# Mutating an antibody Fv against a Pseudomonadota integrase

The target is an integrase from Pseudomonadota, possibly a single domain of it: MVLNEVFGLLKSIGAVRSESEFSKDWLGRSECYLRSLRFVGTEPSISTIAVCASKLQHYGKRMCATHEHEYLGKRFLSLAEQCHAYINSTAEQTWMASL

The starting antibody Fv, numbered sequentially along each chain, is: VH: QVQLVQSGAEVKKPGASVKVSCKASGYTFTDYYMNWVRQATGQGLEWMGWMNPYSGKTGYAQKFQGRVTMTRNTSISTAYMELSSLRSEDTAVYYCARSYQLDEISIFLPLDVWGQGTTVTVSS VL: QSVLTQPPSVSAAPGQKVTISCSGSSSNIGDYFVYWYQQLPGTAPKLLIYSNDRLYSGIPDRFSGSKSGTSATLGITGLQTGDEADYYCGTTEYTGNYETVFGGGTKLTVL

Backbone model:
């Protein structure tokens, strides 16, 4: 799941301390959001993925504006692209199922 | 050219305070945390804390909490580290070093540019 | 005592390869990026490796980094006499507060 990769990266740089902090402060959801998805076996909402993608894109672009931080910036932008691919795939499955 | 230039060597007596300055040039001073790291003769590196030049917020290593104060003057792109109640064990070279930051989130990235160091000698 | 453990010294002949280890824990190397610094005699440290294995700008590719579990390794090939320096690993540690932590340093001698 893309959110696990985003969490791993953000923890590696100290941007979030825990999965609870990632869920609350980065995703804007409850502290238990990712844990609940795992226990129930459900997928994250498109709105949550969209917030994550927007943040990744915003900070990724700022980091890519400096040569010294381009590597981390590109990792952020790559994960944002994965978030957008998830949104597109999920949206296609929804409207194609109604045909 | 990104550069950090520190104030000159200091000799102090036990119980005194020292204030070291670090003048930044060649980059936007408020885009980077300023960190302070010290090194006693023949010893390793010891991180003292960070200061956010944009907000003035600080985070000190637990060992130095209560004795260290890190400040800045943004109009002259200069960071300061003040260490009080000096002891002989505080004899070291004190470095400033910057790390990248994003205003809305904390990021702990490497110390990519270092000052030349300031020797502080504490002797009776 | 350093939070991160490095050998105090290593040596090798010019042209040879050397590795420098850095051992930590799940609260530091296990969770956070590792960086490496070179300190030439009488100078300030300079950044060599960031994000575990990425070369900083201007650093030759005979320097390399890797991370596995709670340990990291700096590799240097084609040793030159100008590589004689102290080498430090560094990372973030979280034990209730975030701090930057360093290894004790490794003195490299090129014989």
């Amino acid at each position: 799941m893309v959110l696990n990769e985003v969490f791993g990266l953000l923890k590696s740089i100290g941007a979030v301390r825990s999965e609870s902090e990632f869920s609350k402060d980065w995703l804007g959801r409850s502290e238990c959001y990712l844990r609940s998805l795992r226990f129930v076996g459900t997928e994250p909402s498109i709105s949550t993925i969209a917030v994550c993608a927007s943040k990744l894109q915003h900070y990724g672009k700022r980091m890519c504006a400096t040569h010294e931080h381009e590597y981390l910036g590109k990792r952020f932008l790559s994960l944002a692209e994965q978030c957008h691919a998830y949104i597109n795939s999920t949206a296609e499955q929804t409207w194609m199922a109604s045909l | 050219q990104v550069q950090l230039v520190q104030s000159g060597a200091e000799v102090k007596k036990p119980g005194a305070s020292v204030k070291v300055s670090c003048k930044a040039s060649g980059y936007t001073f408020t885009d980077y945390y300023m960190n302070w790291v010290r090194q006693a003769t023949g010893q390793g590196l010891e991180w003292m804390g960070w200061m956010n030049p944009y907000s003035g917020k600080t985070g000190y290593a637990q060992k130095f909490q209560g004795r260290v104060t890190m400040t800045r003057n943004t109009s002259i792109s200069t960071a300061y580290m003040e260490l009080s109640s000096l002891r002989s064990e505080d004899t070291a070279v004190y470095y400033c070093a910057r790390s990248y930051q994003l205003d809305e989130i904390s990021i702990f990235l490497p110390l990519d540019v270092w000052g030349q160091g300031t020797t502080v000698t504490v002797s009776s | 005592q350093s939070v991160l453990t490095q050998p105090p010294s290593v040596s090798a002949a010019p042209g040879q390869k050397v590795t420098i280890s850095c051992s930590g824990s799940s609260s530091n190397i296990g969770d956070y990026f590792v960086y490496w610094y070179q300190q030439l005699p009488g100078t300030a440290p300079k950044l060599l490796i960031y994000s575990n294995d990425r070369l900083y700008s201007g650093i030759p590719d005979r320097f390399s980094g890797s991370k596995s579990g709670t340990s990291a390794t700096l590799g240097i090939t084609g040793l030159q006499t100008g590589d004689e320096a102290d080498y430090y690993c560094g990372t973030t540690e979280y034990t209730g507060n975030y701090e930057t932590v360093f290894g004790g340093g490794t003195k490299l001698t090129v014989l």

All structures and outcomes described here come from computation, and none has been measured by experiment.

1. The first variant changes Y to F at heavy-chain position 100, in CDR-H3, and the result is a loss of predicted binding relative to the starting design. The tyrosine rests against target M63 and H69, whereas the phenylalanine variant cannot be placed reliably on the target. Only a hydroxyl group is removed, which suggests that it matters, although no hydrogen bond is assigned to it. The starting design remains the current lead.

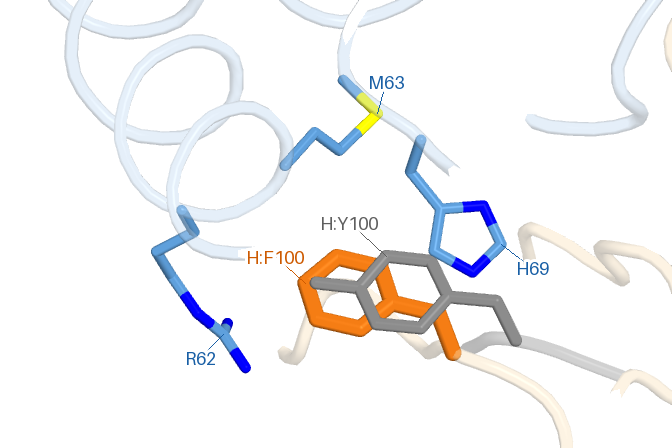
Heavy-chain Y to F at position 100, with the old side chain in gray, the new one in orange and target R62, M63 and H69 in blue. The close-ups each come from a single predicted structure, whose polar contacts are dashed; a bond that most other predictions lack is treated as absent in the text.

2. It would seem that F to L at heavy-chain position 108, also in CDR-H3, leaves predicted affinity lower. F108 makes a main-chain hydrogen bond with the backbone of target I13 and lies against target G14. With leucine, the arrangement of the complex is uncertain. Glycine leaves the target's backbone exposed, and a branched side chain may fit that surface poorly. The mutation is dropped.

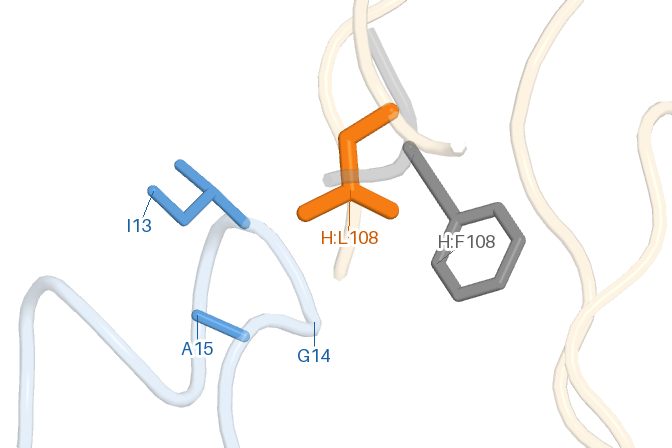
Heavy-chain F to L at position 108, beside target I13, G14 and A15.

3. The binder bearing F to V at light-chain position 33, in CDR-L1, is predicted to underperform the current lead. The phenylalanine contacts target S12 and I13, and its backbone hydrogen-bonds to that of S12. The valine variant has no dependable binding geometry. Valine is short and branches next to the main chain, so it may lack reach or disturb that bond. F33 stays.

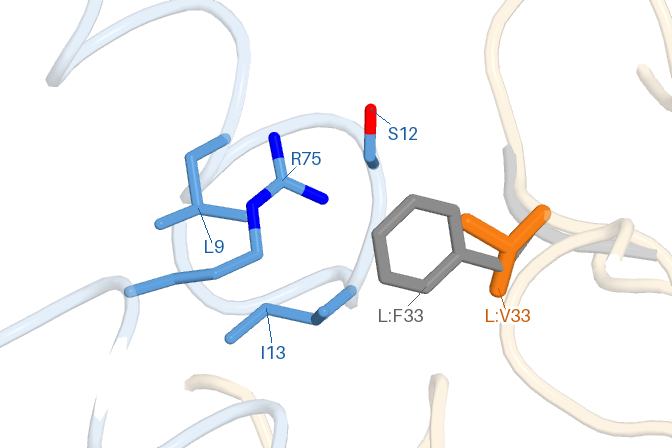
Light-chain F to V at position 33, overlaid on the earlier design's pose, with target L9, S12, I13 and R75.

4. Binding is next modelled for R to Q at light-chain position 54, in CDR-L2, and the result is a large gain over the current lead. Both residues sit against Y71 on a target helix, so the contacts alone do not explain the difference. One possibility is that a shorter, neutral side chain is easier to accommodate near a helix that also carries the positively charged target R75. This variant becomes the current lead.

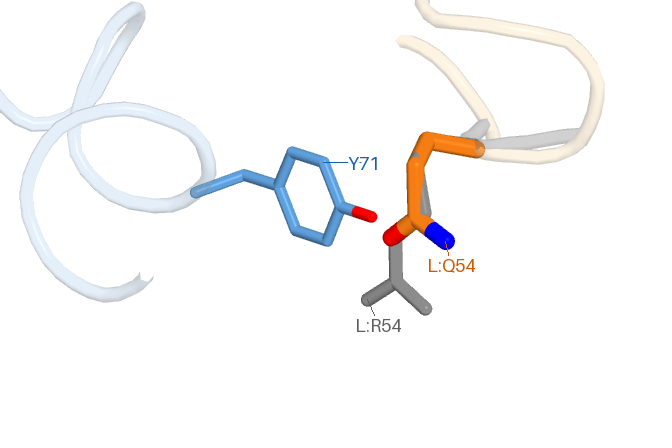
Light-chain R to Q at position 54, next to target Y71.

5. Changing S to T at heavy-chain position 106, in CDR-H3, appears to leave predicted affinity higher. Either residue only grazes target G14 and A15, while elsewhere heavy-chain Y32 gains packing against target H69 relative to the current lead. Threonine's extra methyl group restricts the backbone, so the benefit may come indirectly, through the shape of the loop. T106 is carried forward alongside light-chain Q54.

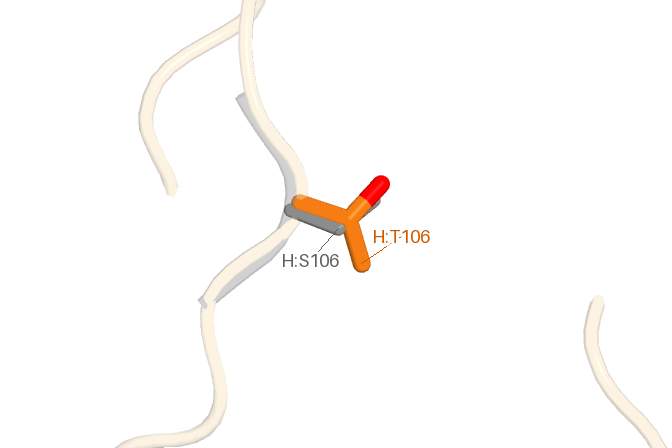
Heavy-chain S to T at position 106, with no target residue near enough to be drawn.

6. The variant with E to G at heavy-chain position 104, in CDR-H3, is predicted to perform much like the current lead. The glutamate's salt bridge with target R62 disappears, and glycine makes only marginal contact with target Y59. However, heavy-chain D103 gains a backbone hydrogen bond to target Y59, and heavy-chain I105 now meets target W26. These neighbors may make up for the missing charge pair. E104 is retained.

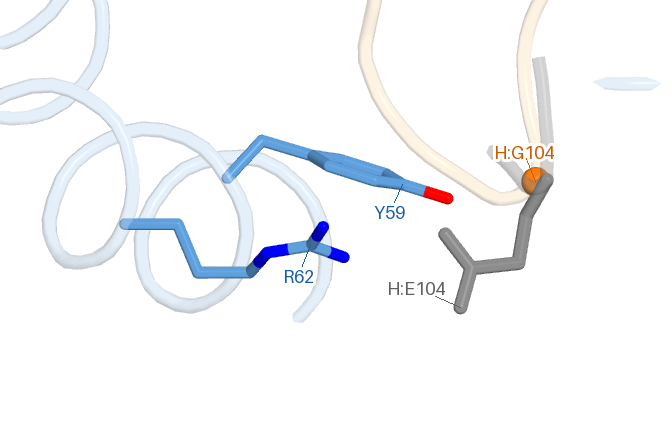
Heavy-chain E to G at position 104, with target Y59 and R62.

7. For L to Y at heavy-chain position 102, in CDR-H3, computed binding shows a large loss relative to the current lead. Leucine nestles against Y59 and M63, which lie one turn apart on a target helix and offer a nonpolar surface. No trustworthy placement emerges for the tyrosine variant. Its larger, rigid ring probably fits this surface poorly, and the mutation is discarded.

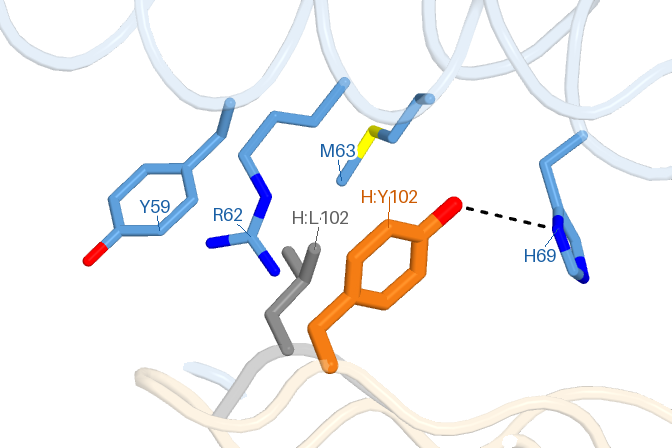
Heavy-chain L to Y at position 102, among target Y59, R62, M63 and H69.

8. It would seem that Y to L at heavy-chain position 32, in CDR-H1, leaves expected affinity far lower. The tyrosine both presses against target H69 and hydrogen-bonds to it. With leucine, the model does not settle on a clear complex. Leucine has neither a flat ring nor a polar group to offer the histidine, and either absence could be responsible. The tyrosine is kept.

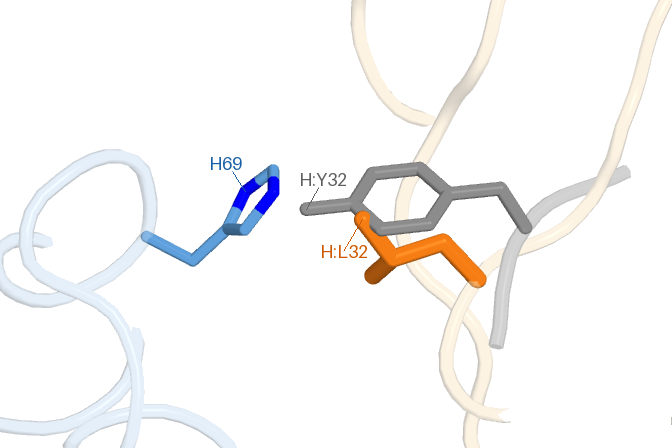
Heavy-chain Y to L at position 32, beside target H69.

9. The binder bearing Y to N at heavy-chain position 100 is predicted to fall far short of the current lead. The ring's contacts with target M63 and H69 give way to an uncertain binding mode. Asparagine can form hydrogen bonds but is much shorter, so polarity alone seems unable to replace a side chain that spans both target residues. The current lead is unchanged.

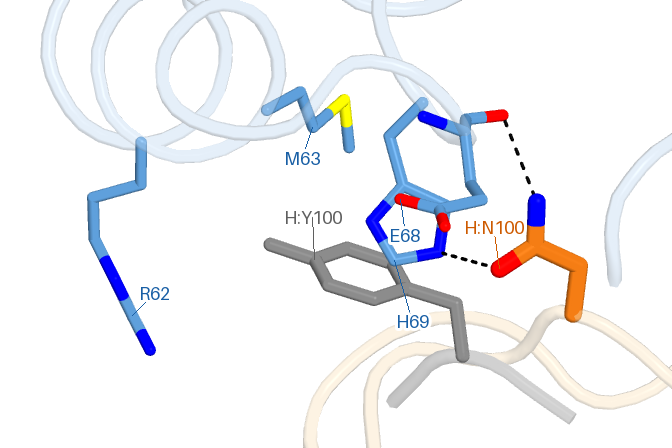
Heavy-chain Y to N at position 100, with target R62, M63, E68 and H69.

10. Binding is computed for L to F at heavy-chain position 102, and the result is a large loss. Phenylalanine keeps leucine's contacts with target Y59 and M63 and adds target R62, while heavy-chain R98 gains a salt bridge with target E68. These added contacts do not account for the outcome. Taken with the tyrosine variant, it suggests that the site suits leucine's size and shape better than an aromatic ring. L102 stays.

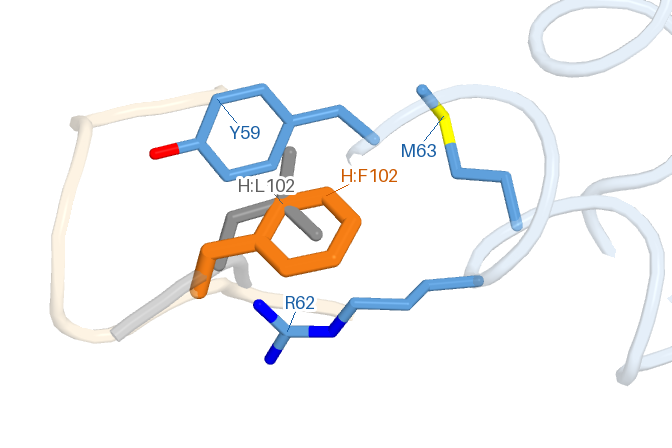
Heavy-chain L to F at position 102, against target Y59, R62 and M63.

11. Mutating D to H at heavy-chain position 112, near the end of CDR-H3, appears to leave predicted affinity much lower. The aspartate only brushes target H69, and the histidine variant cannot be positioned with certainty, so direct contacts explain little. An aspartate here often helps organize the base of the loop in antibodies, and losing that support is a plausible cause. The mutation is not kept.

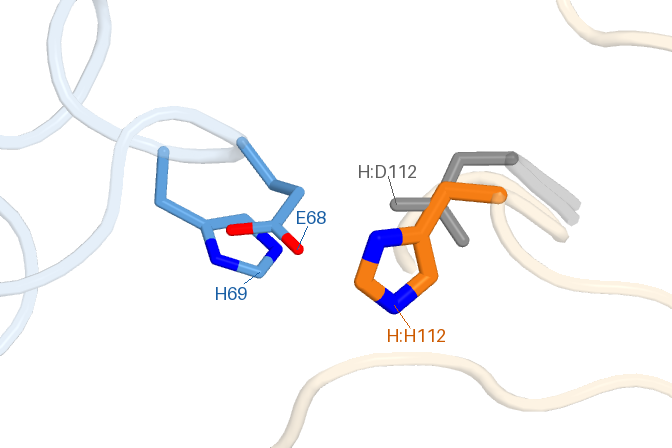
Heavy-chain D to H at position 112, near target E68 and H69.

12. The variant with Y to T at heavy-chain position 100 is predicted to underperform the current lead by a wide margin. Where tyrosine reaches target M63 and H69, threonine yields no reliable picture of the interface. It retains a hydroxyl but holds it close to the backbone, presumably too far back to stand in for one at the tip of a ring. Y100 remains.

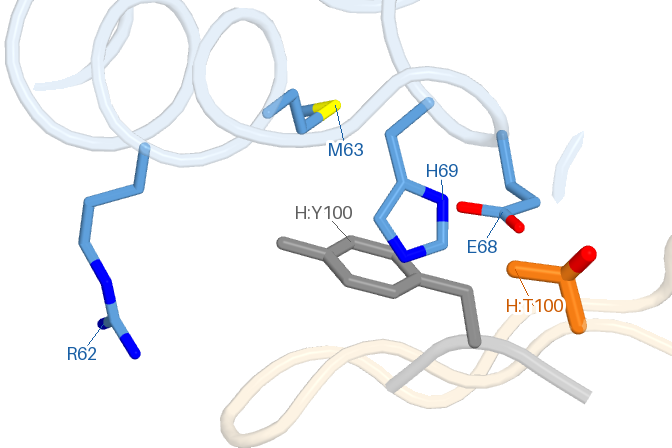
Heavy-chain Y to T at position 100, with target R62, M63, E68 and H69.

13. For F to M at heavy-chain position 108, modelled binding is roughly at parity with the current lead. Methionine preserves the backbone hydrogen bond with target I13 but gives up the contact with target G14. The ring therefore seems dispensable, and a flexible, unbranched side chain may accommodate the backbone pairing more readily than leucine does. With no clear gain, F108 is retained.

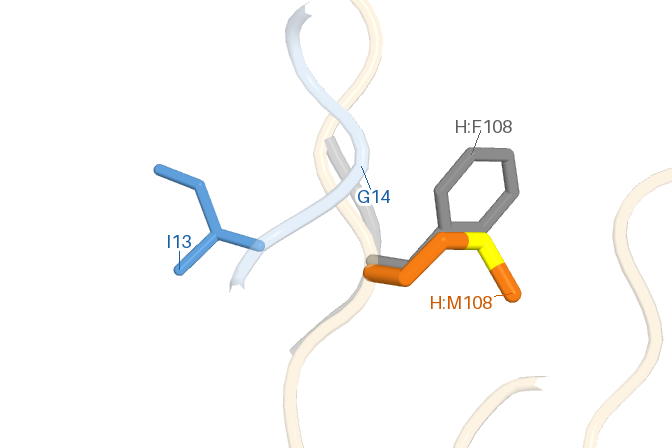
Heavy-chain F to M at position 108, beside target I13 and G14.

14. It would seem that I to L at heavy-chain position 107, in CDR-H3, leaves computed affinity far lower. Both isomers contact target I13 and A15, but light-chain Y32 loses its packing against target S12. Moving the branch point one carbon outward may alter how the loop sits on this stretch of the target, even though its partners are the same. The mutation is set aside.

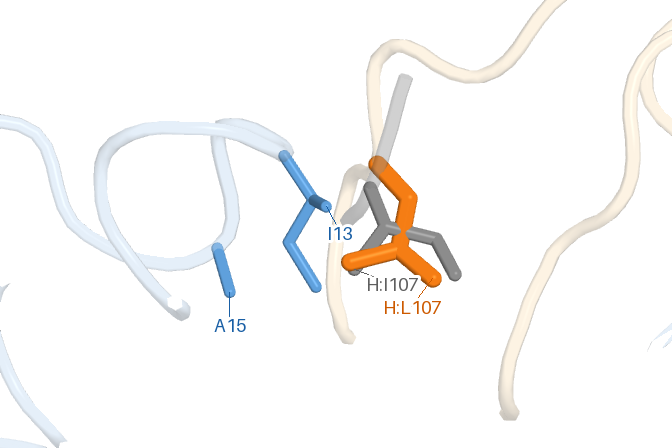
Heavy-chain I to L at position 107, with target I13 and A15.

15. The binder bearing Y to Q at heavy-chain position 100 is predicted to perform far below the current lead. Glutamine reaches farther than asparagine or threonine, yet no well-defined arrangement replaces tyrosine's contacts with target M63 and H69. Since phenylalanine also loses ground, the position appears to need the ring and its hydroxyl together. The current lead keeps its tyrosine.

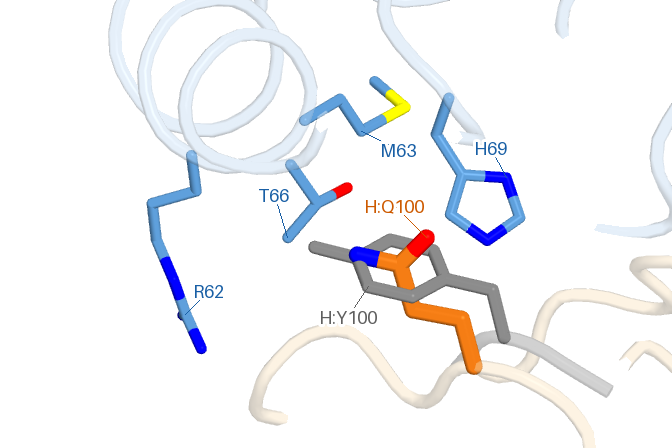
Heavy-chain Y to Q at position 100, with target R62, M63, T66 and H69.

16. Binding is modelled for D to P at heavy-chain position 103, in CDR-H3, and the result is a gain over the current lead. Despite its opposite charge, aspartate scarcely meets target R62, whereas proline rests against it. Proline's ring can pack with the hydrocarbon part of an arginine, and it may also hold the loop in a suitable shape. P103 joins heavy-chain T106 and light-chain Q54 in the current lead.

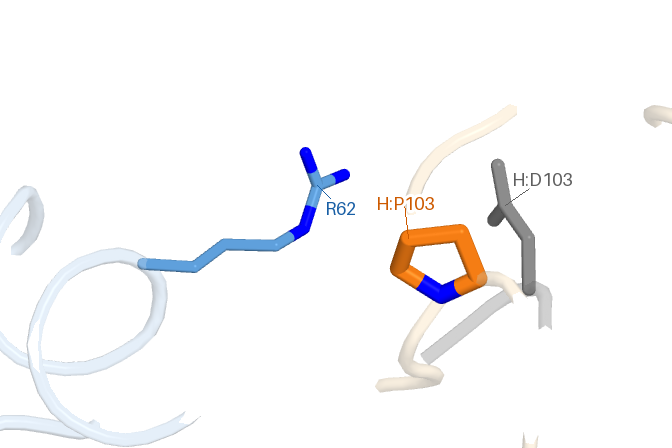
Heavy-chain D to P at position 103, next to target R62.

17. Applied to the current lead with its new proline, I to L at heavy-chain position 107 appears to leave predicted affinity lower. Leucine again touches target I13 and A15 just as isoleucine does, so the contacts give no explanation. A loss in both backgrounds points to a preference for isoleucine's shape, perhaps for its branch beside the backbone. I107 stays.

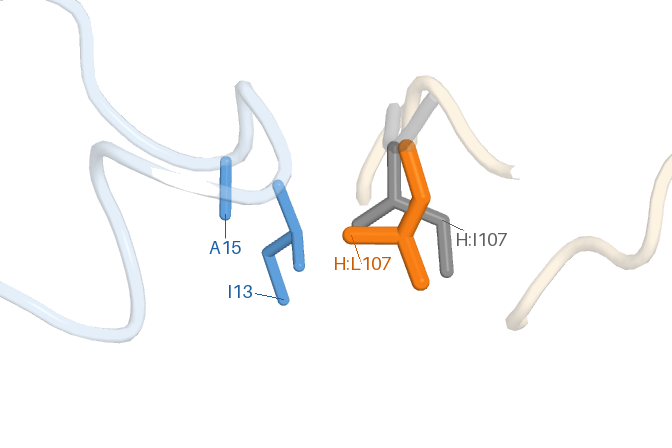
Heavy-chain I to L at position 107 in the P103 background, with target I13 and A15.

18. The variant with F to Q at light-chain position 33 is predicted to perform about as well as the current lead. Glutamine keeps the packing and backbone hydrogen bond with target S12 and adds another hydrogen bond to it. Phenylalanine's contacts with target L9 and I13 are lost, as is that between heavy-chain L102 and target R62. The new polar bond may offset the lost packing, an exchange that valine cannot offer. F33 is retained.

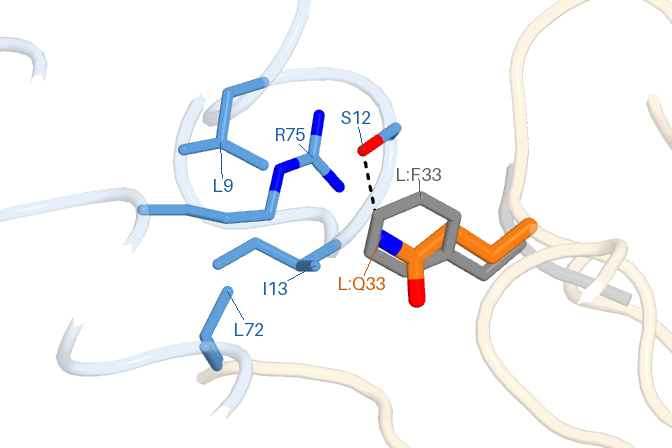
Light-chain F to Q at position 33, with target L9, S12, I13, L72 and R75.

The best design overall carries R to Q at light-chain position 54, S to T at heavy-chain position 106 and D to P at heavy-chain position 103. It is predicted to bind far better than the starting design, and its interface is modelled with confidence.

Its sequence is: VH: QVQLVQSGAEVKKPGASVKVSCKASGYTFTDYYMNWVRQATGQGLEWMGWMNPYSGKTGYAQKFQGRVTMTRNTSISTAYMELSSLRSEDTAVYYCARSYQLPEITIFLPLDVWGQGTTVTVSS VL: QSVLTQPPSVSAAPGQKVTISCSGSSSNIGDYFVYWYQQLPGTAPKLLIYSNDQLYSGIPDRFSGSKSGTSATLGITGLQTGDEADYYCGTTEYTGNYETVFGGGTKLTVL

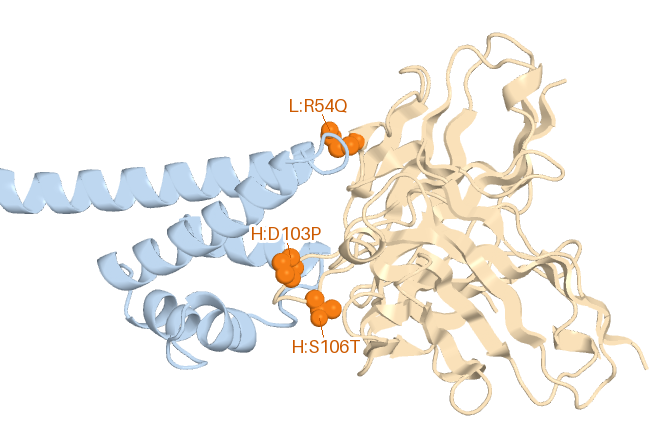
The whole final complex, with the target in pale blue, the binder in pale orange and the side chains that differ from the start as orange spheres.

The predictions favor a binder whose heavy chain covers the helical surface at target Y59, R62 and M63 and the nearby loop residue H69. This calls for tyrosines at heavy-chain positions 32 and 100, leucine at 102 and proline at 103. Along the target stretch from K11 to R17, heavy-chain position 107 prefers isoleucine, while heavy-chain 108 and light-chain 33 need side chains compatible with their backbone hydrogen bonds. Phenylalanine serves at both, with methionine tolerated at the former and glutamine at the latter. Light-chain D31, Y94 and Y98 also engage this stretch, though their preferences are untested. Beside target Y71, glutamine is strongly favored over arginine at light-chain position 54. Threonine is preferred to serine at heavy-chain 106, and the charge at heavy-chain 104 appears optional.

In the heavy chain, the predictions argue against aromatic rings at position 102, phenylalanine or smaller polar residues at 100, leucine at 32, 107 or 108, and histidine at 112. In the light chain, they disfavor valine at position 33. Overall, they favor preserving the shapes of the central contact residues and refining the positions around them.